# A nanobody against a bacterial sulfur carrier

The target is the sulfur carrier subunit of bacterial molybdopterin synthase. The site consists mostly of loops, rich in acidic side chains, with basic, aromatic and aliphatic ones among them.

Target sequence: MNAIVIIPSPLRNLTNGERKVNIDFEGTSSSVKNIIIILDKLYPGTLSKVLDEDNQLHKYVNIFLDGEDIRYLDGVNTKVSDNDELSIVPAVAGGSTGCSLANR

Starting nanobody sequence: EVKLVESGGGLVQPGGSLRLSCAASGFTFSSAAMGWYRQTPGKQRDLVADILVDGETNTGDSVKGRFTISRDNTKNTVYLQMNSLKPEDTAVYYCARPLRVNKRRLIYWGQGTQVTVSS

Structure prediction before any mutation:
Amino acid sequence: MNAIVIIPSPLRNLTNGERKVNIDFEGTSSSVKNIIIILDKLYPGTLSKVLDEDNQLHKYVNIFLDGEDIRYLDGVNTKVSDNDELSIVPAVAGGSTGCSLANR
Amino acid sequence: EVKLVESGGGLVQPGGSLRLSCAASGFTFSSAAMGWYRQTPGKQRDLVADILVDGETNTGDSVKGRFTISRDNTKNTVYLQMNSLKPEDTAVYYCARPLRVNKRRLIYWGQGTQVTVSS
Repeated sequence: MNAIVIIPSPLRNLTNGERKVNIDFEGTSSSVKNIIIILDKLYPGTLSKVLDEDNQLHKYVNIFLDGEDIRYLDGVNTKVSDNDELSIVPAVAGGSTGCSLANR
Repeated sequence: EVKLVESGGGLVQPGGSLRLSCAASGFTFSSAAMGWYRQTPGKQRDLVADILVDGETNTGDSVKGRFTISRDNTKNTVYLQMNSLKPEDTAVYYCARPLRVNKRRLIYWGQGTQVTVSS
């Protein structure tokens, strides 16, 4: 199974300039956490920039899975399937305004 | 086995308050977004409020300023504090847990609790 990880500009020094990284994983599905662990095996140092010591999202990082913010799902435990696109995005401080779960 | 058990519904007069609770089990609660929806007969379920994994909240426009969602991760419980209740708030209220399975977004629902706002 394969997922594509989109690397934000601030992290591309860790991925040798790669914007897109292909991640292979075992089984029919994986988790966001496991995909980031595999990314770190390929590009050491990426894990500590994405996850904190408790294996939760670092507070300055958001992750989108096929355009859905994983904070609205299961966070780092969100399931990843074949051909999913996982986007790592720098988080900016901001409040929430009336987001509808019905559109998700 | 995932379980969502709502409580705290009932009959209340306009202007009154209720606090709904949803006890969750069978999953890692602290790592999951949670929400409250409501439904009147013949209508689809509408989002009332949600609380994200990081504690951020969203509240529907019709209840903004009157309803507040919160969570206690030590008790695996999500709450909906409902103030200044109006007759149009009468509905069945559902605790909800969104999931993503095989690229599909699904929602796991509790059984619901009735809230009736009437004189």

Residues are numbered sequentially along each chain, not by an antibody scheme, and every change is in the binder. All structures and binding effects here are computed predictions, not experimental measurements.

## Around target R71, Y72 and D74

Step 1. What does R97K, in CDR3, do?

Result: It is predicted to be tolerated, with no clear gain, and is not kept. Lysine forms a salt bridge with target D74 just as arginine does, suggesting that either positive side chain serves.

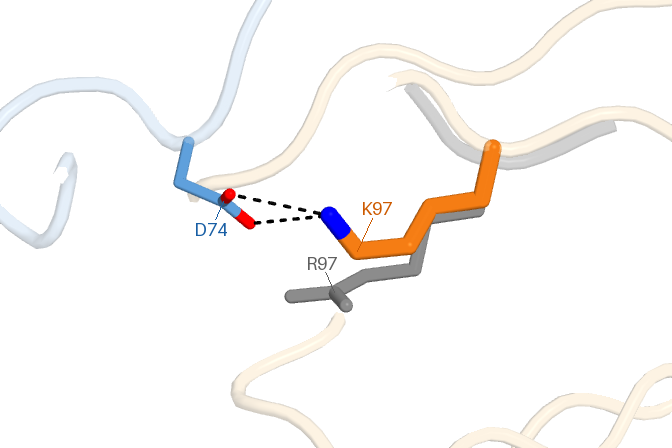
R97K beside target D74, with the old side chain gray, the new one orange and target residues blue. Only one of the repeated predictions is pictured each time, with dashes for its possible hydrogen bonds; only those that persist from model to model count as bonds in the text.

Step 2. How does L52A, in CDR2, fare?

Result: It is predicted to improve binding and becomes the best design so far. Alanine still rests against target R71 and Y72, and binder D50 now also meets that tyrosine. The smaller side chain may let the loop settle closer.

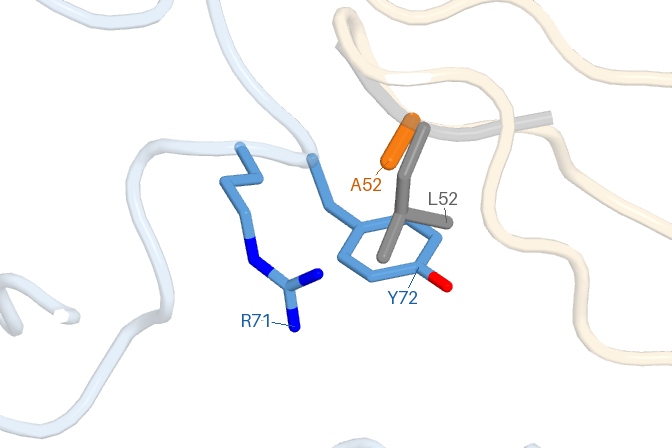
L52A with target R71 and Y72.

Step 3. What follows from D54I, further along CDR2?

Result: Predicted affinity is far lower, so D54 stays. The aspartate pairs with target R71, whereas the variant cannot be placed reliably on the target. Isoleucine's inability to form that salt bridge is a likely cause.

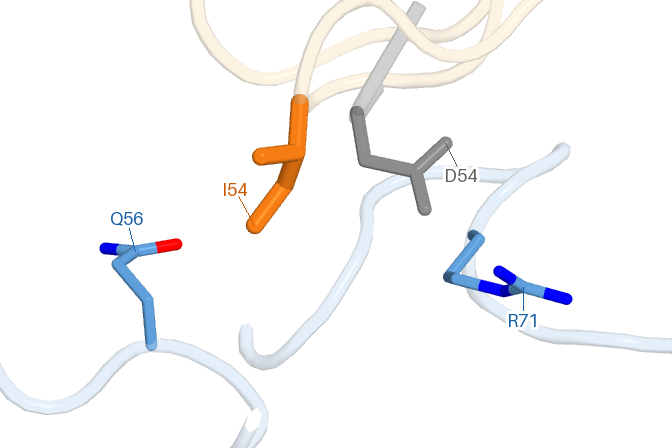
D54I with target Q56 and R71.

Step 4. How does the CDR2 pair D50P+T57I compare?

Result: It scores far below the best design so far. Proline keeps contact with target Y72 but loses the aspartate's salt bridge and packing with target R104, while position 57 only grazes the tyrosine either way. Binder L47 also loses target R104, and binder N58 loses its hydrogen bond to target Y72 and contact with target L101. The proline is the likelier cause, though it is not tested alone.

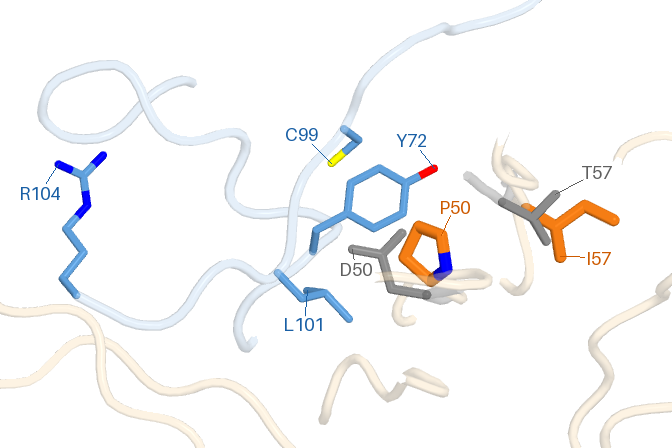
D50P+T57I with target Y72, L101 and R104.

## CDR1 and the neighbouring loops

Step 5. What happens with S31N+T59Y, in CDR1 and CDR2?

Result: Predicted affinity is about the same, and neither change is kept. Before and after, binder position 31 only brushes target L73, D74, G75 and N77, and position 59 skims target L101. Such marginal contact may explain the indifference.

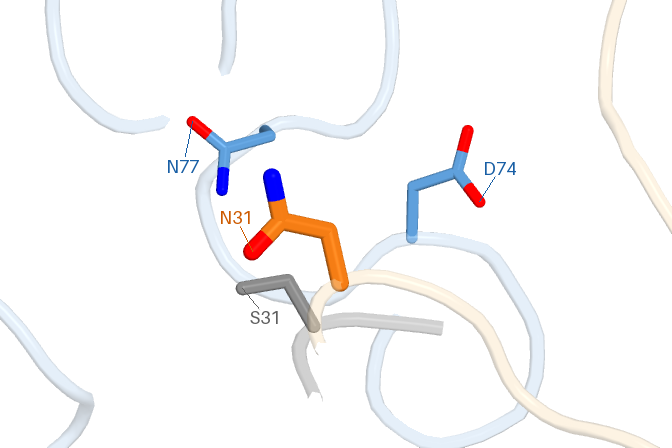
S31N with target D74 and N77.

Step 6. What do two new aspartates, S31D+V53D, bring?

Result: They are predicted to impair binding severely and are dropped. Binder S31 makes little contact, but V53 lies against target R71 and G75 and shares a backbone hydrogen bond with the arginine. The variant has no dependable bound model, perhaps because a charge is costly in the valine's snug setting.

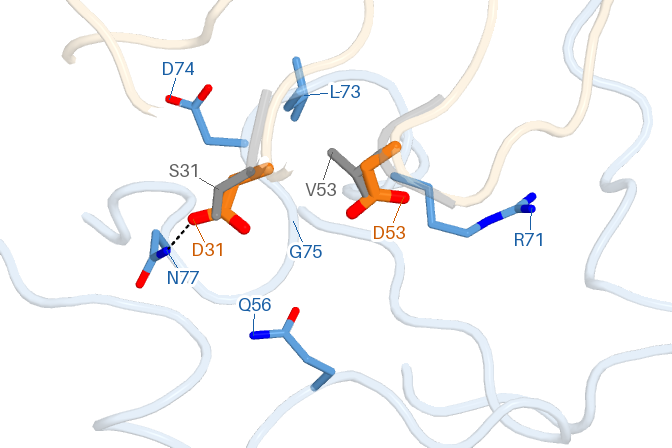
S31D+V53D with target R71, D74, G75 and N77.

Step 7. And the combination D50V+V53D?

Result: It is expected to reduce affinity sharply, and no convincing complex emerges. Valine cannot replace binder D50's salt bridge to target R104, and aspartate again replaces the nonpolar V53. V53D is common to both losses, which makes it suspect without isolating it.

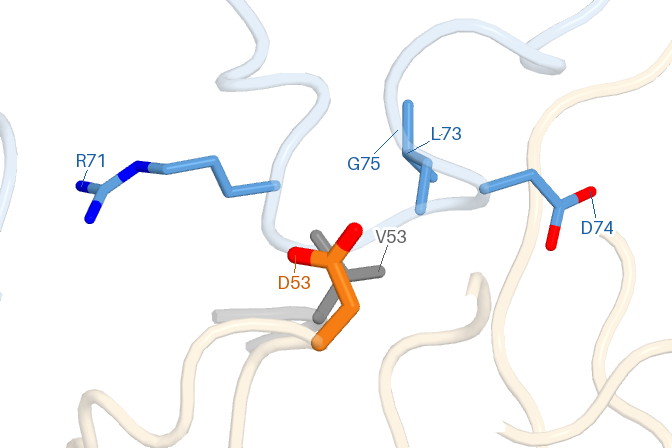
V53D, laid onto the earlier design's pose, with target R71, L73, D74 and G75.

Step 8. What about S31D+V101E, spanning CDR1 and CDR3?

Result: The pair is predicted to be advantageous, and both changes are carried forward. Binder D31 gains a hydrogen bond to target N77. Binder E101 forms a salt bridge with target K79, where valine had no lasting contact. Either could contribute, and S31D's presence here points further toward V53D as the problem in step 6.

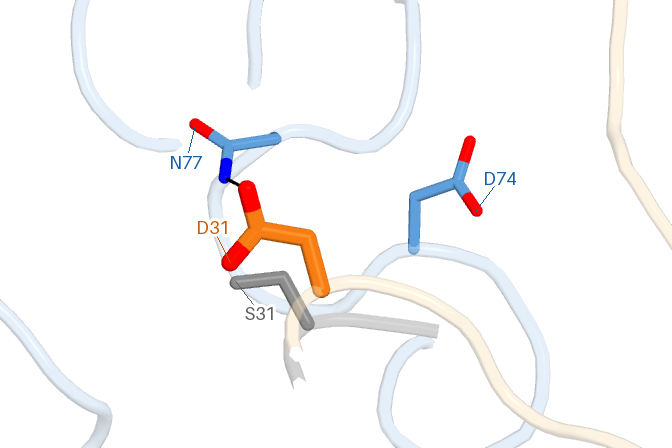
S31D with target D74 and N77.

## CDR2 and CDR3 around target Y72

Step 9. What is the effect of I107Y in CDR3?

Result: Predicted affinity is higher, making this the best design so far. Isoleucine has no consistent target contact, and tyrosine only just reaches target R104. Elsewhere, binder R105 gains a hydrogen bond to the backbone of target Y72, while binder V53 loses contact with target D74. The benefit may therefore be indirect, through the positioning of CDR3.

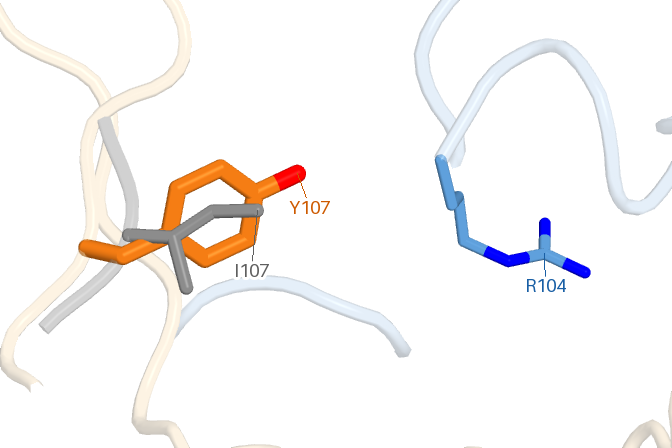
I107Y with target R104.

Step 10. What if A52L now restores the leucine?

Result: Predicted affinity is much lower, and alanine stays. Both residues touch target R71 and Y72, but with leucine, binder D50 loses its packing on that tyrosine and binder E56 its backbone hydrogen bond to it. E56 also leaves the like-charged target D69, apparently too little compensation. As in step 2, bulk seems to hold the neighbours away.

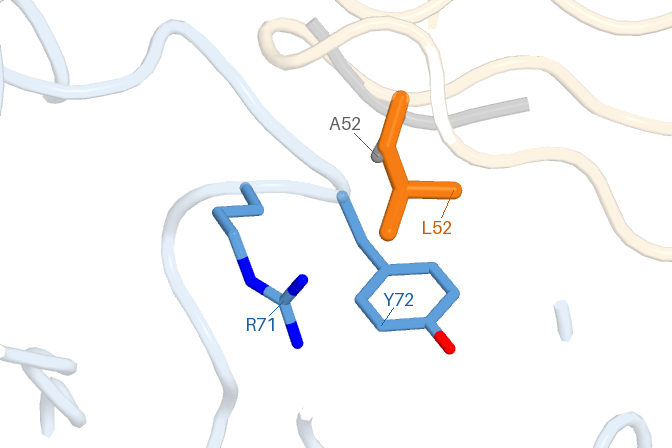
A52L with target R71 and Y72.

Step 11. How does A33V+A52Y fare?

Result: It is predicted to be highly damaging, leaving no trustworthy bound arrangement. Binder A33 nestles against target Y72 and L73, with a backbone hydrogen bond to the latter, and binder A52 meets the same tyrosine. Crowding is plausible, though either change could be responsible.

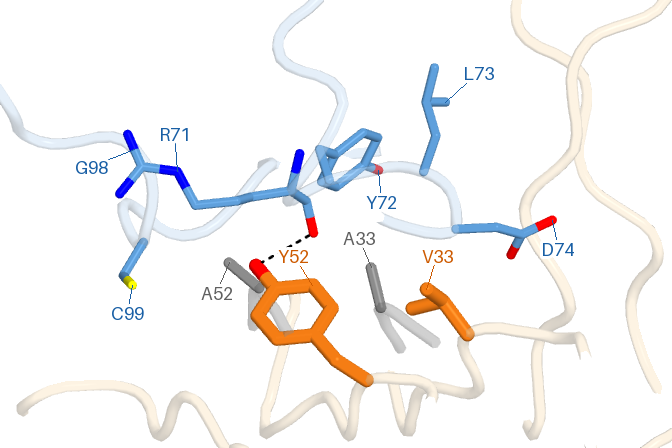
A33V+A52Y with target R71, Y72, L73 and D74.

Step 12. What does R105A do in CDR3?

Result: It scores far below the best design so far. The arginine lies against target E68 and R104, forms a salt bridge with the glutamate, and hydrogen-bonds to the backbone of target Y72. Alanine keeps none of this, probably lacking both the reach and the charge.

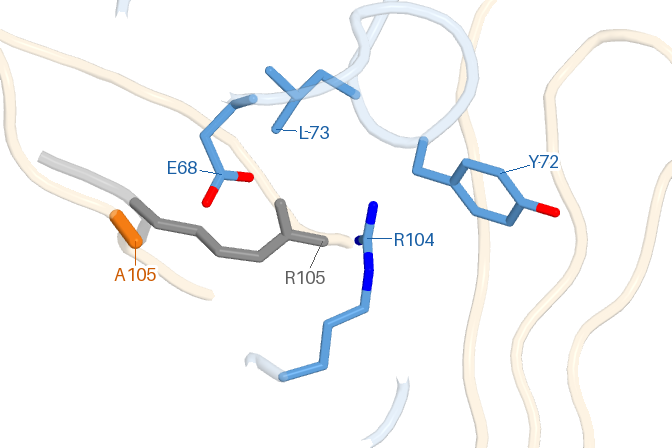
R105A with target E68, Y72, L73 and R104.

## Along the target's acidic loops

Step 13. Back in CDR1, what comes of D31N?

Result: Predicted affinity is essentially unchanged, and D31 stays. In this comparison, both residues make only glancing contact with target N77 and its neighbours. The charge seems dispensable, which hints that V101E matters more in step 8, although it is never tested alone.

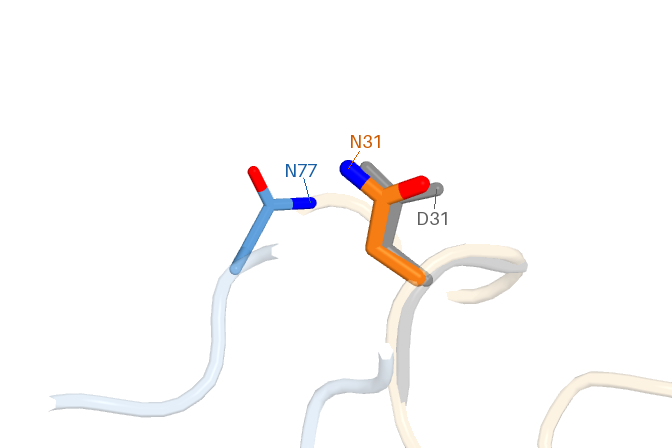
D31N with target N77.

Step 14. How does CDR2 respond to I51W?

Result: The change is expected to reduce affinity and is not kept. Either residue scarcely meets target Y72. Binder D54 and R105 gain packing on target R71 and L73, respectively, but binder E56 leaves target D69 and loses its backbone hydrogen bond to the tyrosine. The large ring may distort the loop.

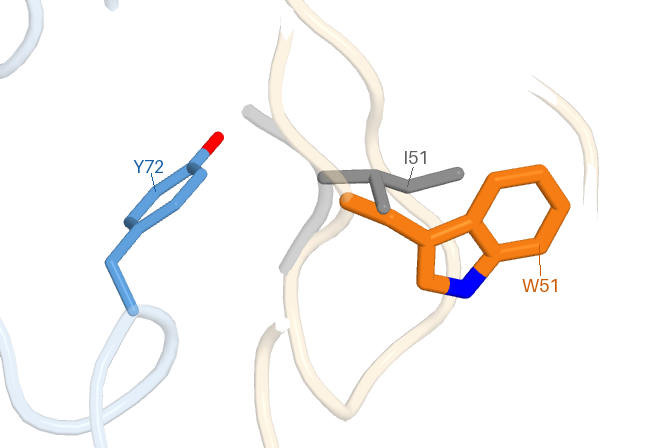
I51W with target Y72.

Step 15. What should we expect from A33Y+R100D?

Result: Predicted affinity is far lower, with no reliable placement on the target. Binder R100 forms salt bridges with target D66, E68 and D84 and leans on target L65, L73 and T78. Aspartate would probably be repelled there, and tyrosine may overfill binder A33's space, but the effects cannot be separated.

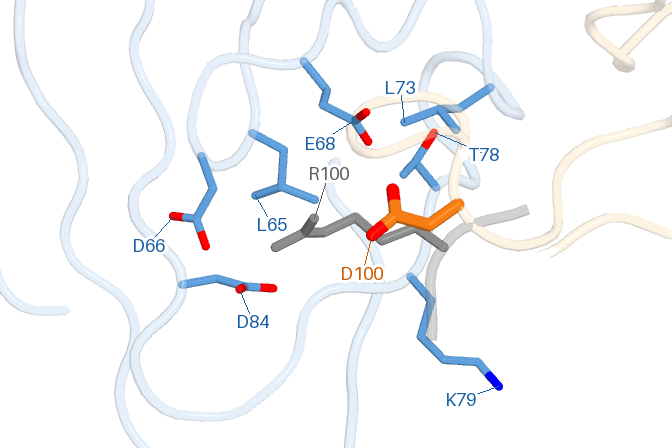
R100D, laid onto the earlier design's pose, with target residues including D66, E68 and D84.

Step 16. What difference does E56D make?

Result: It is predicted to be tolerated, scoring about level, so E56 remains. Aspartate keeps the salt bridge to target R71 and the hydrogen bonds to target Y72. It loses contact with target S96 but avoids target D69, and binder T57 gains a backbone hydrogen bond to the tyrosine. These small trades appear to cancel.

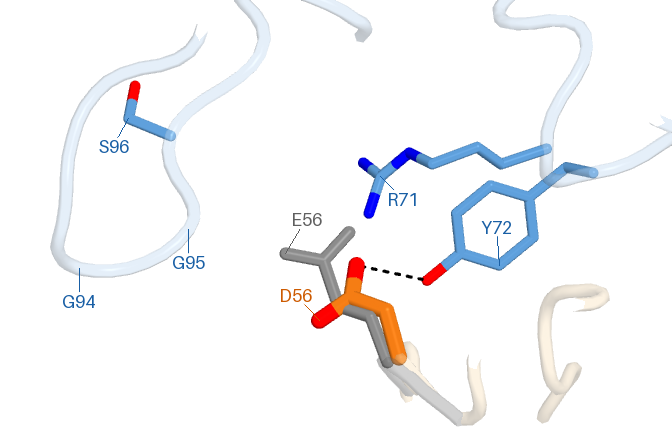
E56D with target R71, Y72 and S96.

Step 17. How does A52W+P98Y compare?

Result: It is predicted to impair binding greatly, and no credible complex is found. Binder A52 sits against target R71 and Y72, while binder P98 only skirts target Y72, L73 and D74. Tryptophan may be too large, as leucine seems to be, but replacing proline could also reshape CDR3.

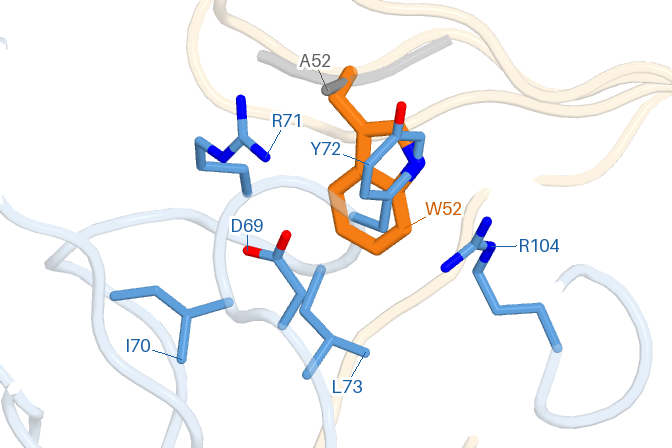
A52W, laid onto the earlier design's pose, with target residues including R71 and Y72.

Step 18. What does A32N do in CDR1?

Result: It scores below the best design so far and is not kept. Asparagine hydrogen-bonds to target D74, which alanine hardly reaches, and binder R105 gains contact with target L73. These added contacts do not explain the decline.

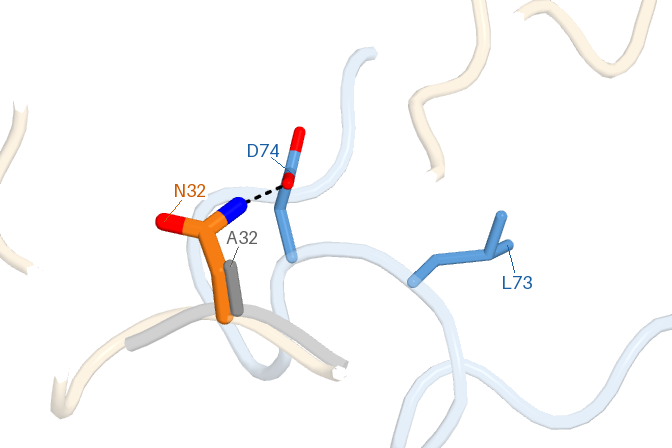
A32N with target L73 and D74.

## The whole interface

The overall best design, from step 9, carries S31D+L52A+V101E+I107Y. It scores far above the start, and its interface is predicted with confidence.

Final sequence: EVKLVESGGGLVQPGGSLRLSCAASGFTFSDAAMGWYRQTPGKQRDLVADIAVDGETNTGDSVKGRFTISRDNTKNTVYLQMNSLKPEDTAVYYCARPLRENKRRLYYWGQGTQVTVSS

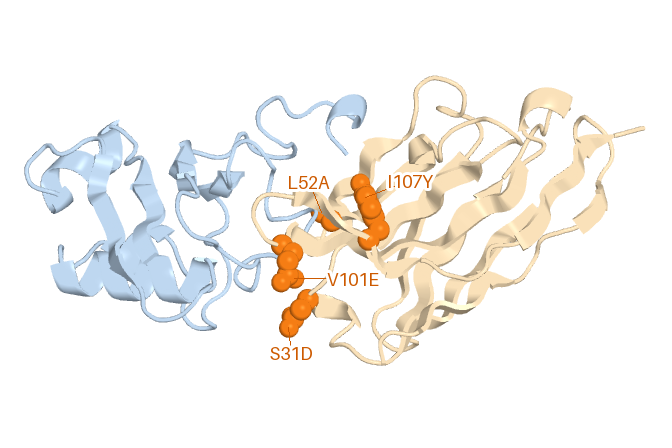
The final complex, with the target pale blue, the binder pale orange and side chains that differ from the start as orange spheres.

The predictions favor a binder that fits closely around target R71, Y72 and L73. That means alanine at binder position 52 and, judging from paired changes, probably a small residue at 33 and a nonpolar one at 53, both of which form backbone hydrogen bonds.

They also favor matched charges. Acidic binder residues at 54 and 56 meet target R71, while those at 50 and 101 meet target R104 and K79, respectively. Arginine or lysine at binder position 97 pairs with target D74, and binder R100, K103 and R105 cover the patch formed by target D66, E68 and D84.

The predictions disfavor bulky replacements at binder positions 51 and 52, asparagine at 32, and nonpolar substitutes for D54 or R105.